A binder for this site on the DUF349 domain-containing protein from bacteria has to match a chemically mixed surface. The site is largely helical, with acidic and basic side chains interspersed among leucines and exposed tryptophans, so a partner must cover nonpolar patches while accommodating the charges beside them. The structures and outcomes described here are all computed predictions, with no assay behind them.

The target sequence is: FKAAGDVLYAAKAEADAIENVEFAGNLERKQELLTEAERLLEVTDRDQARKTLADIQRRWDAIGKVPREAIRTVEDRLRKVEAHVRKLDDDHWKRTDPEKQARSDGLAAQLAASIEKLEAELAAAKDAGDKKRIAAAEDKLAAQRVWLGAIGS

The starting design, a 65-residue minibinder, is: SKEERIMSIQIQILDLDFQTAFNERILKQLDDGERKASRATQAKIWALRDQEEALAKELKEVKAQ

In silico complex, binder last:
């Protein structure tokens, strides 16, 4: 049993060694990519940073597995770069104020008026027997009634 | 009409707000083992923000006419 155990142990060690060479190569490729990616920590242009990060992430995902003991280290380094770019985008988003425009005080009144018009259109479509106009008016009514309720809550 | 255009844009922005909130919830629920899905979800949130910003600019221009 010892001789058979030695043969199985040696075969596993050889397979592990081949795998380790492949994974070590992938680790080197990811480390080179991280050197490039970490330059983004000094970038303040939101659009350029997002574009560069997208390219880095695509290249990162194309690289194969790394040694198990290295996984956390390389992922933590990439996560730090990703967090920086996310902060640039969050800061940009806070400075642009798109939600004020969407929350006009008059939107509820506009939706109520539009619903009234759509109810009249639905009635006209039913009188004409026009199935396409009926379906279109019903779809719009269902959506606008949901939005009106959401605004009023 | 101008009023109909304004309301249409406002509804589209509200819809994008709901989609963004949905994807932000998904992003919070993804753990570290789902890094590729997390990256894809973050990219979707950025695309939704870009769309909303464009609509907000259009809304401002329409209101100024």
């Amino acid at each position: 049993f010892k001789a058979a155990g030695d043969v199985l142990y040696a075969a596993k060690a050889e397979a592990d060694a081949i795998e380790n060479v492949e994974f070590a190569g992938n680790l080197e490729r990811k480390q080179e990519l991280l050197t490039e990616a970490e330059r983004l920590l000094e970038v303040t242009d939101r659009d350029q940073a997002r574009k560069t990060l997208a390219d880095i992430q695509r290249r990162w995902d194309a690289i194969g597995k790394v040694p198990r003991e290295a996984i956390r280290t390389v992922e933590d380094r990439l996560r730090k770069v990703e967090a920086h770019v996310r902060k640039l985008d969050d800061d940009h988003w806070k400075r642009t104020d798109p939600e004020k425009q969407a929350r006009s005080d008059g939107l509820a009144a506009q939706l109520a008026a539009s619903i009234e018009k759509l109810e009249a259109e639905l009635a006209a479509a039913k009188d004409a027997g026009d199935k396409k106009r009926i379906a279109a008016a019903e779809d719009k009514l269902a959506a606008q009634r949901v939005w009106l309720g959401a605004i009023g809550s | 009409s101008k009023e109909e255009r304004i309301m249409s844009i406002q509804i589209q922005i509200l819809d994008l707000d709901f989609q963004t909130a949905f994807n932000e919830r998904i992003l919070k629920q993804l753990d570290d083992g789902e890094r590729k899905a997390s990256r894809a979800t973050q990219a979707k949130i950025w695309a939704l923000r870009d769309q909303e910003e464009a609509l907000a600019k259009e809304l401002k221009e329409v209101k100024a006419q």

The binder engages the site with two helices. On the first, Met7, Gln10, Ile11 and Leu14 meet a mostly nonpolar target patch that includes Leu107, Leu111, Trp147 and Ile151. On the second, Trp46 lies against the target's Leu53 and Val85, while Arg35, Arg39, Arg49 and Asp50 form salt bridges. Each step makes a substitution in the binder and compares it with the reference, the best design up to that point.

The first step changes glutamate 4 to phenylalanine, and predicted binding is weaker. Neither side chain holds a steady contact with the target, so the contacts do not explain the loss. An aromatic ring may be poorly suited to this exposed position near the start of the first helix.

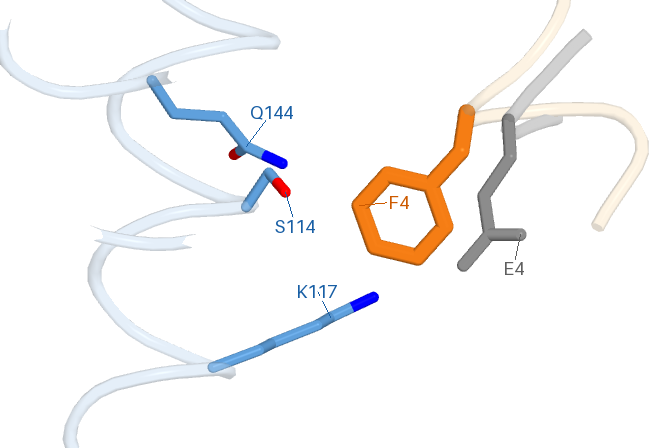
Glutamate 4 to phenylalanine, with the old side chain in gray, the new in orange, and the target's Ser114, Lys117 and Gln144 in blue. Here and below, any dashes link polar atoms that lie close in one sampled model; the text follows the consensus of the predictions, so the two can differ.

Changing arginine 49 to lysine, on the second helix, is predicted to be tolerated. Arg49 pairs with the target's Asp89 and Asp90 and lies against its Trp93. Lysine keeps Asp89 and Trp93 but gives up Asp90, and the binder's Trp46 loses contact with the target's Arg86. A positive charge on a flexible chain appears sufficient here.

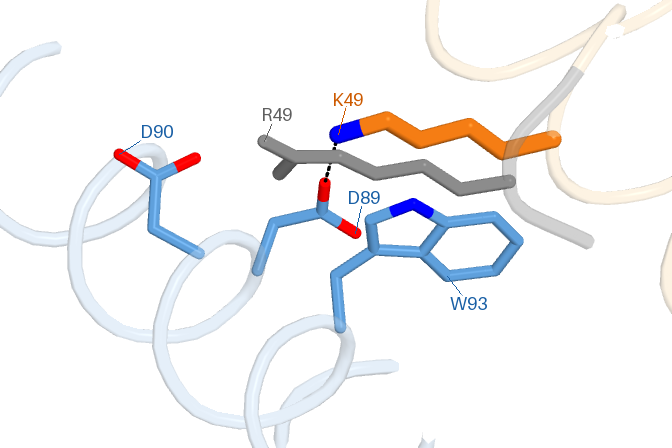
Arginine 49 to lysine, with the target's Asp89, Asp90 and Trp93.

With the substitution of glutamate 52 to glycine, predicted binding weakens. Glu52 rests against the target's Trp93 and Pro98, whereas glycine has no side chain to offer and tends to destabilize helices. The pose shifts: the binder's Met7, Gln10 and Trp46 lose contact with the target's Leu111, Leu107 and Arg86, respectively, although its Leu14 reaches Leu111. Lost packing and a looser second helix could both contribute.

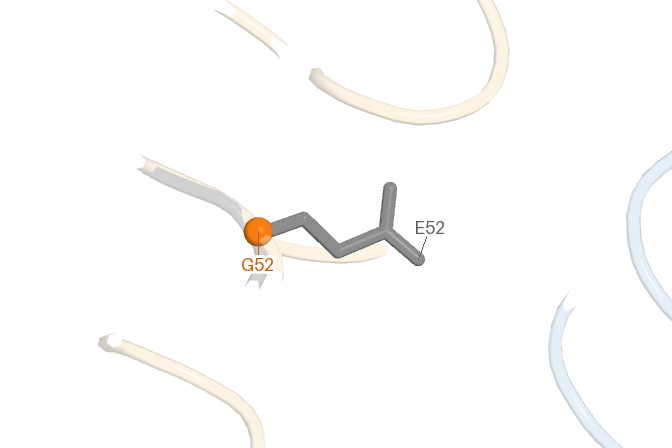
Glutamate 52 to glycine, with the old binder superposed on the new pose and no target residue near enough to draw.

Aspartate 15 to glutamine leaves predicted binding essentially unchanged. Asp15, on the first helix, has no stable partner, while the longer, neutral glutamine reaches the target's Trp147. The added contact brings no clear benefit, and Asp15 stays.

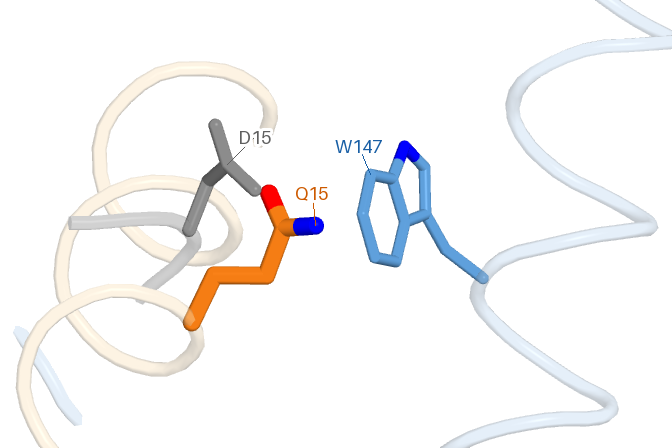
Aspartate 15 to glutamine, with the target's Trp147.

The next step, alanine 47 to serine, gives stronger predicted binding. Neither residue makes steady contact with the target, which leaves the gain unexplained; the hydroxyl might act indirectly on the second helix around the binder's Trp46. The design carrying Ser47 becomes the reference.

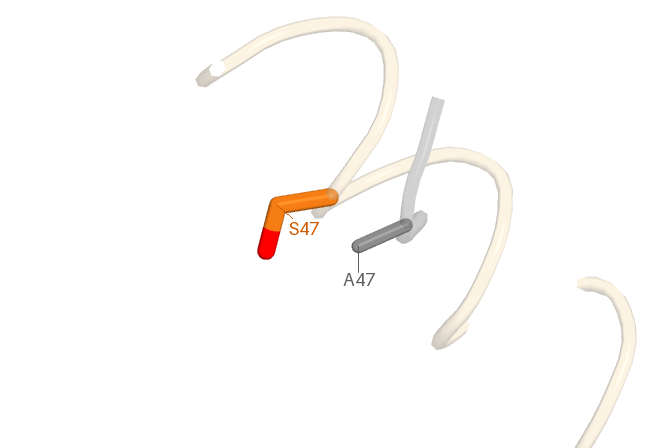
Alanine 47 to serine, with no target residue close enough to be shown.

Alanine 56 to glutamate makes little difference to predicted binding. In the current reference, Ala56, farther along the second helix, has no lasting target contact. Glutamate extends to the target's Lys100, but lies against it without forming a salt bridge, and the substitution is not kept.

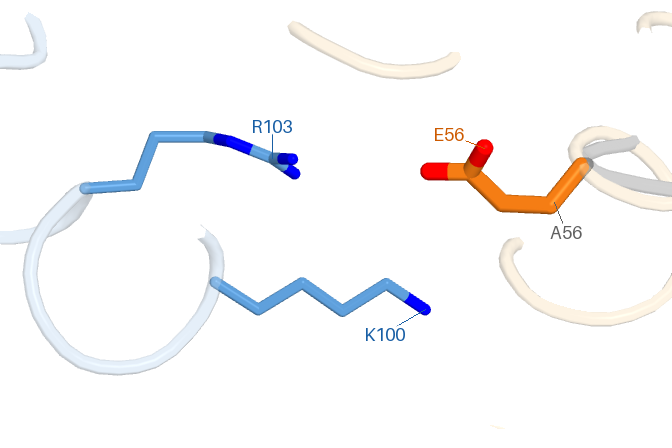
Alanine 56 to glutamate, with the old binder superposed on the new pose and the target's Lys100 and Arg103 drawn.

The substitution of aspartate 17 to asparagine is predicted to be tolerated. Asp17, on the first helix, forms a salt bridge with the target's Lys100, which the neutral amide only grazes. Meanwhile the binder's Phe18 gains contact with the target's Trp147 and Ala150. The ion pair seems dispensable, at least with a side chain of similar shape in its place.

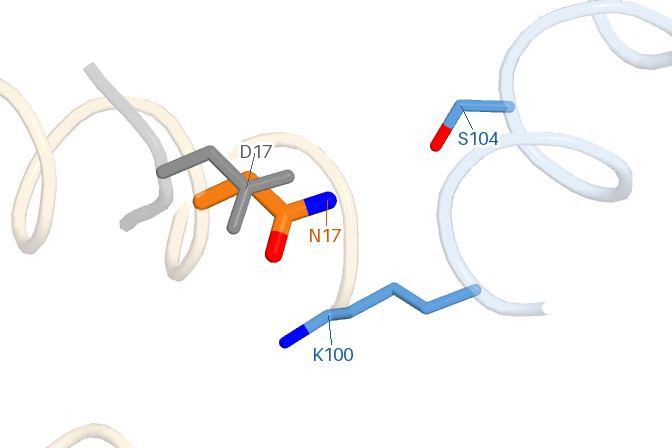
Aspartate 17 to asparagine, with the target's Lys100 and Ser104.

When arginine 49 is changed to tyrosine, predicted binding is far weaker. The complex can no longer be modelled with confidence, so no new contacts can be described. Tyrosine cannot form arginine's salt bridges with the target's Asp89 and Asp90. Since lysine is tolerated, the likely cause is the loss of positive charge, the rigid bulk of the ring, or both.

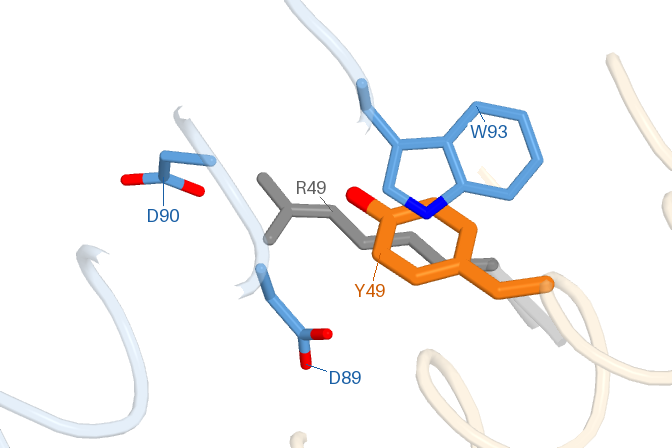
Arginine 49 to tyrosine, with the target's Asp89, Asp90 and Trp93.

Glutamate 4 to glutamine has no appreciable effect on predicted binding. In this reference Glu4 only brushes the target's Lys140 and Gln144, and glutamine has no steady partner. Set beside the phenylalanine result, this suggests that polarity or shape matters more here than charge.

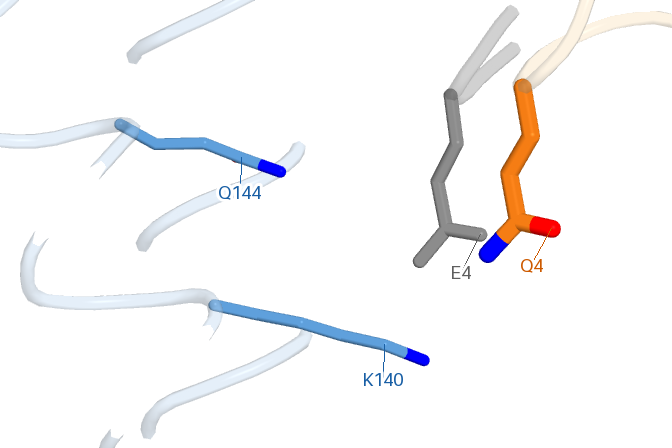
Glutamate 4 to glutamine, with the target's Lys140 and Gln144.

Changing glutamine 42 to tyrosine leaves predicted binding about level. Both side chains lie against the target's Arg86, so this second-helix position seems to have room for a ring. Further contacts appear, from the binder's Phe18 to the target's Trp147 and from its Ala56 to the target's Arg103, without net advantage.

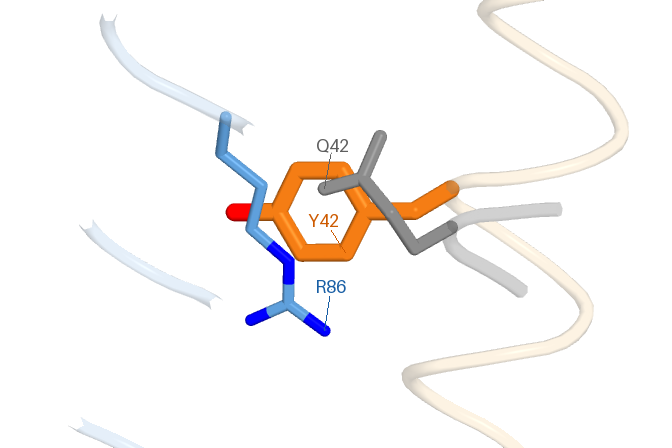
Glutamine 42 to tyrosine, with the target's Arg86.

Lysine 36 to aspartate is predicted to be tolerated. Lys36, early in the second helix, touches the target's Asp61 without a salt bridge, and aspartate loses that contact. Tolerance of a full charge reversal implies a peripheral role.

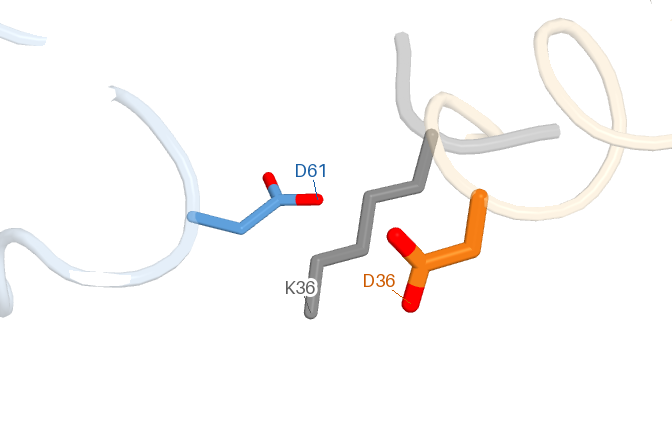
Lysine 36 to aspartate, with the target's Asp61.

Shortening isoleucine 11 to valine hardly alters predicted binding. Both branched, nonpolar side chains sit against the target's Trp147, so the extra carbon of isoleucine appears to add little.

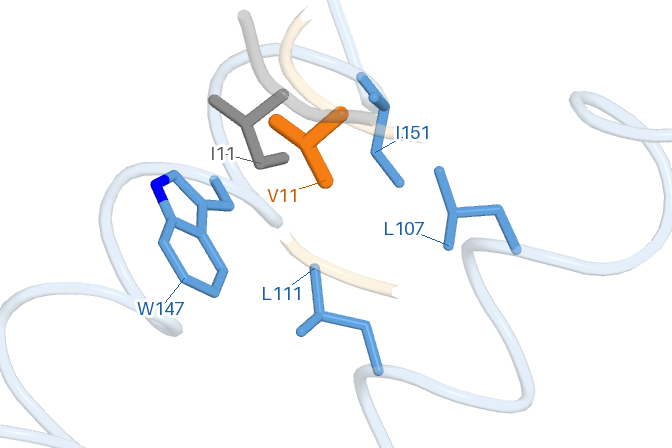
Isoleucine 11 to valine, with the target's Leu107, Leu111, Trp147 and Ile151.

The substitution of aspartate 50 to glutamate is predicted to be damaging. Asp50 forms salt bridges with the target's Arg46 and Arg50; glutamate loses them and places its carboxylate near the target's like-charged Asp47. The binder's Glu53 also loses its hydrogen bond to the target's His92 while gaining contact with Trp93. Because the charge is unchanged, the probable fault is length, with the added methylene carrying the acid out of position.

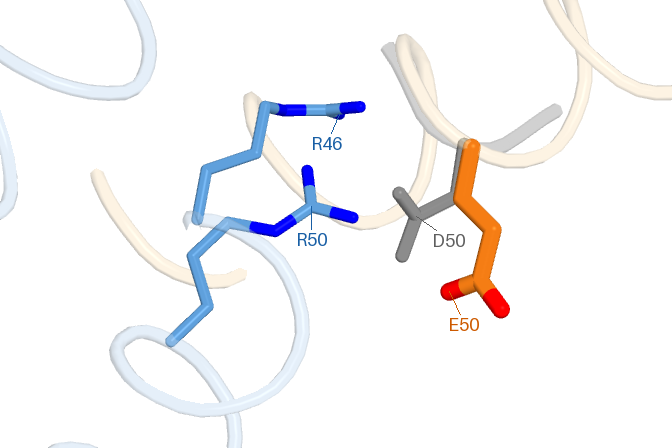
Aspartate 50 to glutamate, with the target's Arg46 and Arg50.

Aspartate 17 to serine weakens predicted binding. Serine abandons the target's Lys100 for Glu99, and new contacts from the binder's Ile13 and Glu52 to the target's Pro98, and from its Phe18 to Trp147, do not compensate. The missing salt bridge is unlikely to be the whole cause, since asparagine lacks it too. Serine's smaller size may be what separates them.

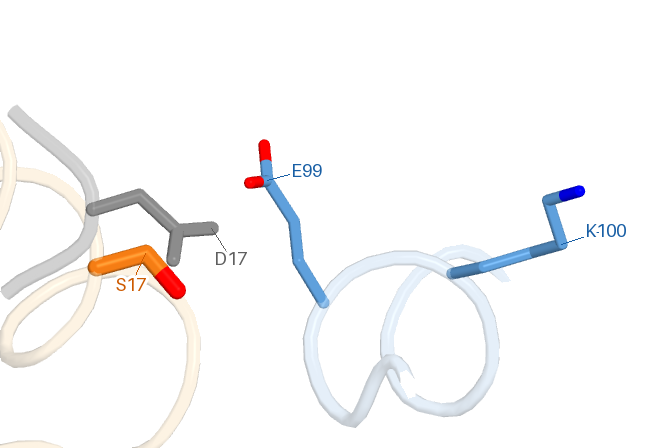
Aspartate 17 to serine, with the target's Glu99 and Lys100.

For glutamine 42 to glutamate, predicted binding is weaker. Glutamate keeps the contact with the target's Arg86 and adds a salt bridge to it, while the binder's Phe18 gains the target's Trp147 and Ala150. The binder's Trp46 loses Arg86, but this also happens with the tolerated Lys49, so the contacts give no full explanation. As neutral glutamine and tyrosine both serve, the cost of stripping water from a carboxylate may outweigh the new ion pair.

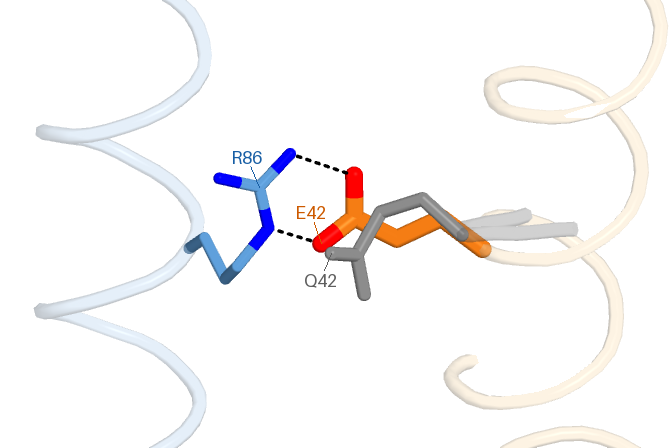
Glutamine 42 to glutamate, with the target's Arg86.

Changing threonine 20 to arginine is predicted to be advantageous. Thr20, on the first helix, has no steady target contact, whereas arginine reaches the target's Trp93, whose indole ring suits a long, cationic neighbour. Along the same helix, Gln10 gains a hydrogen bond to the backbone of the target's Ala102, Ile13 meets its Pro98, and Leu14 meets its Glu99. The gain plausibly reflects closer seating of the whole helix. This design, with Arg20 and Ser47, becomes the reference.

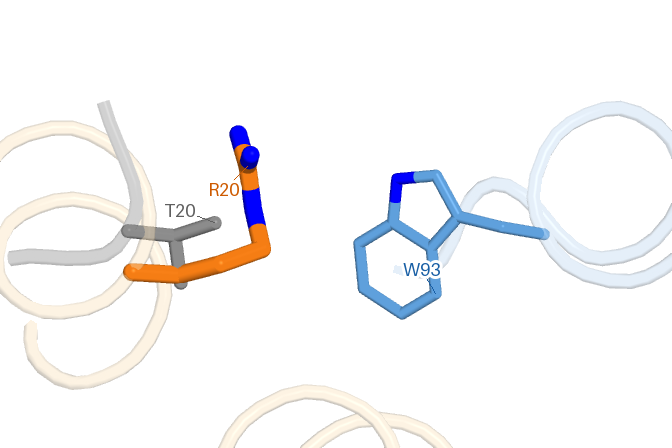
Threonine 20 to arginine, with the target's Trp93.

Isoleucine 11 to threonine leaves predicted binding much as it is. The smaller, polar threonine gives up isoleucine's contact with the target's Trp147, which suggests that this contact contributes little in the present reference.

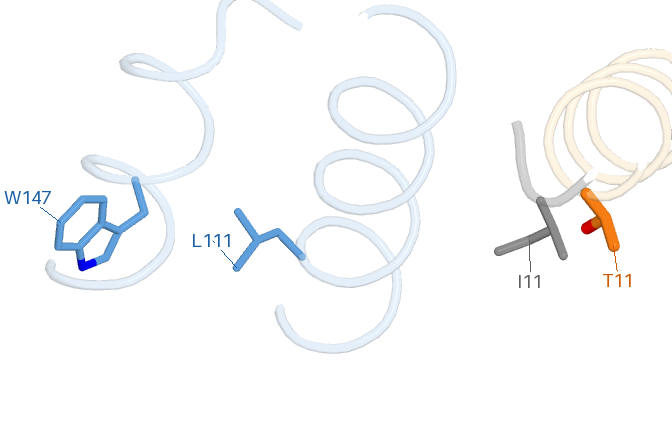
Isoleucine 11 to threonine, with the target's Leu111 and Trp147.

Glutamate 53 to valine is predicted to be tolerated. Glu53, on the second helix, hydrogen bonds to the target's His92 and Thr96 and lies against Trp93 and Thr96. Valine touches the same residues without hydrogen bonding, and the binder's Asp50 comes close to the target's like-charged Asp89. Nonpolar packing apparently stands in for the polar bonds, but without a gain, so Glu53 stays.

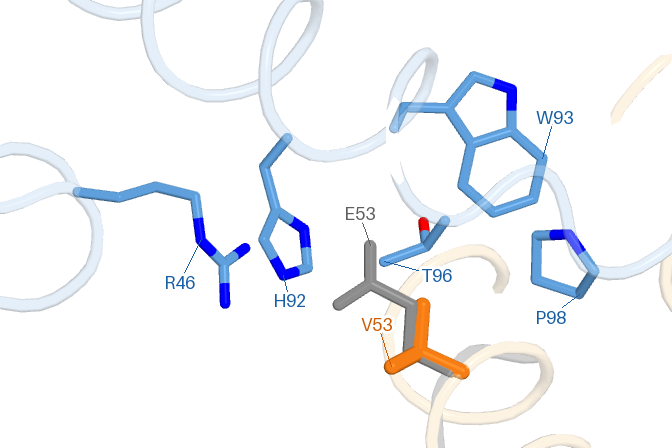
Glutamate 53 to valine, with the target's Arg46, His92, Trp93, Thr96 and Pro98.

The best design overall carries alanine 47 to serine and threonine 20 to arginine. Its predicted binding is far stronger than that of the starting design, and its interface is modelled with confidence.

Its sequence is: SKEERIMSIQIQILDLDFQRAFNERILKQLDDGERKASRATQAKIWSLRDQEEALAKELKEVKAQ

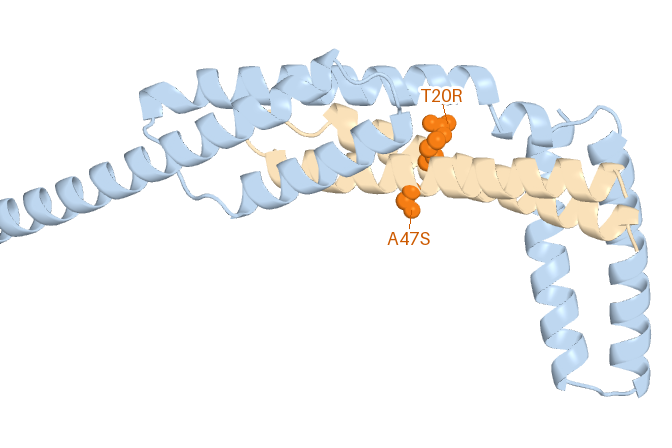
The whole final complex, with the target in pale blue, the binder in pale orange, and the substituted Arg20 and Ser47 as orange spheres.

The predictions favor a binder that surrounds the target's Trp93 and matches the nearby charges closely. Binder position 49 needs a flexible cation facing the target's Asp89, position 50 a short acid for its Arg46 and Arg50, and position 52 a side chain that covers its Trp93 and Pro98. Arginine at 20 adds to the packing on Trp93, and serine is preferred at 47 for reasons the contacts do not reveal. The binder's Trp46, Arg35, Arg39, Met7, Gln10, Ile13 and Leu14 also carry the modelled interface, but are never varied, so their requirements remain untested.

Binder positions 11, 15, 36, 53 and 56 accept the alternatives tried. Elsewhere the predictions favor a polar residue at 4, aspartate or asparagine at 17, and a neutral side chain at 42. They argue against tyrosine at 49 above all, and also against phenylalanine at 4, serine at 17, glutamate at 42 or 50, and glycine at 52.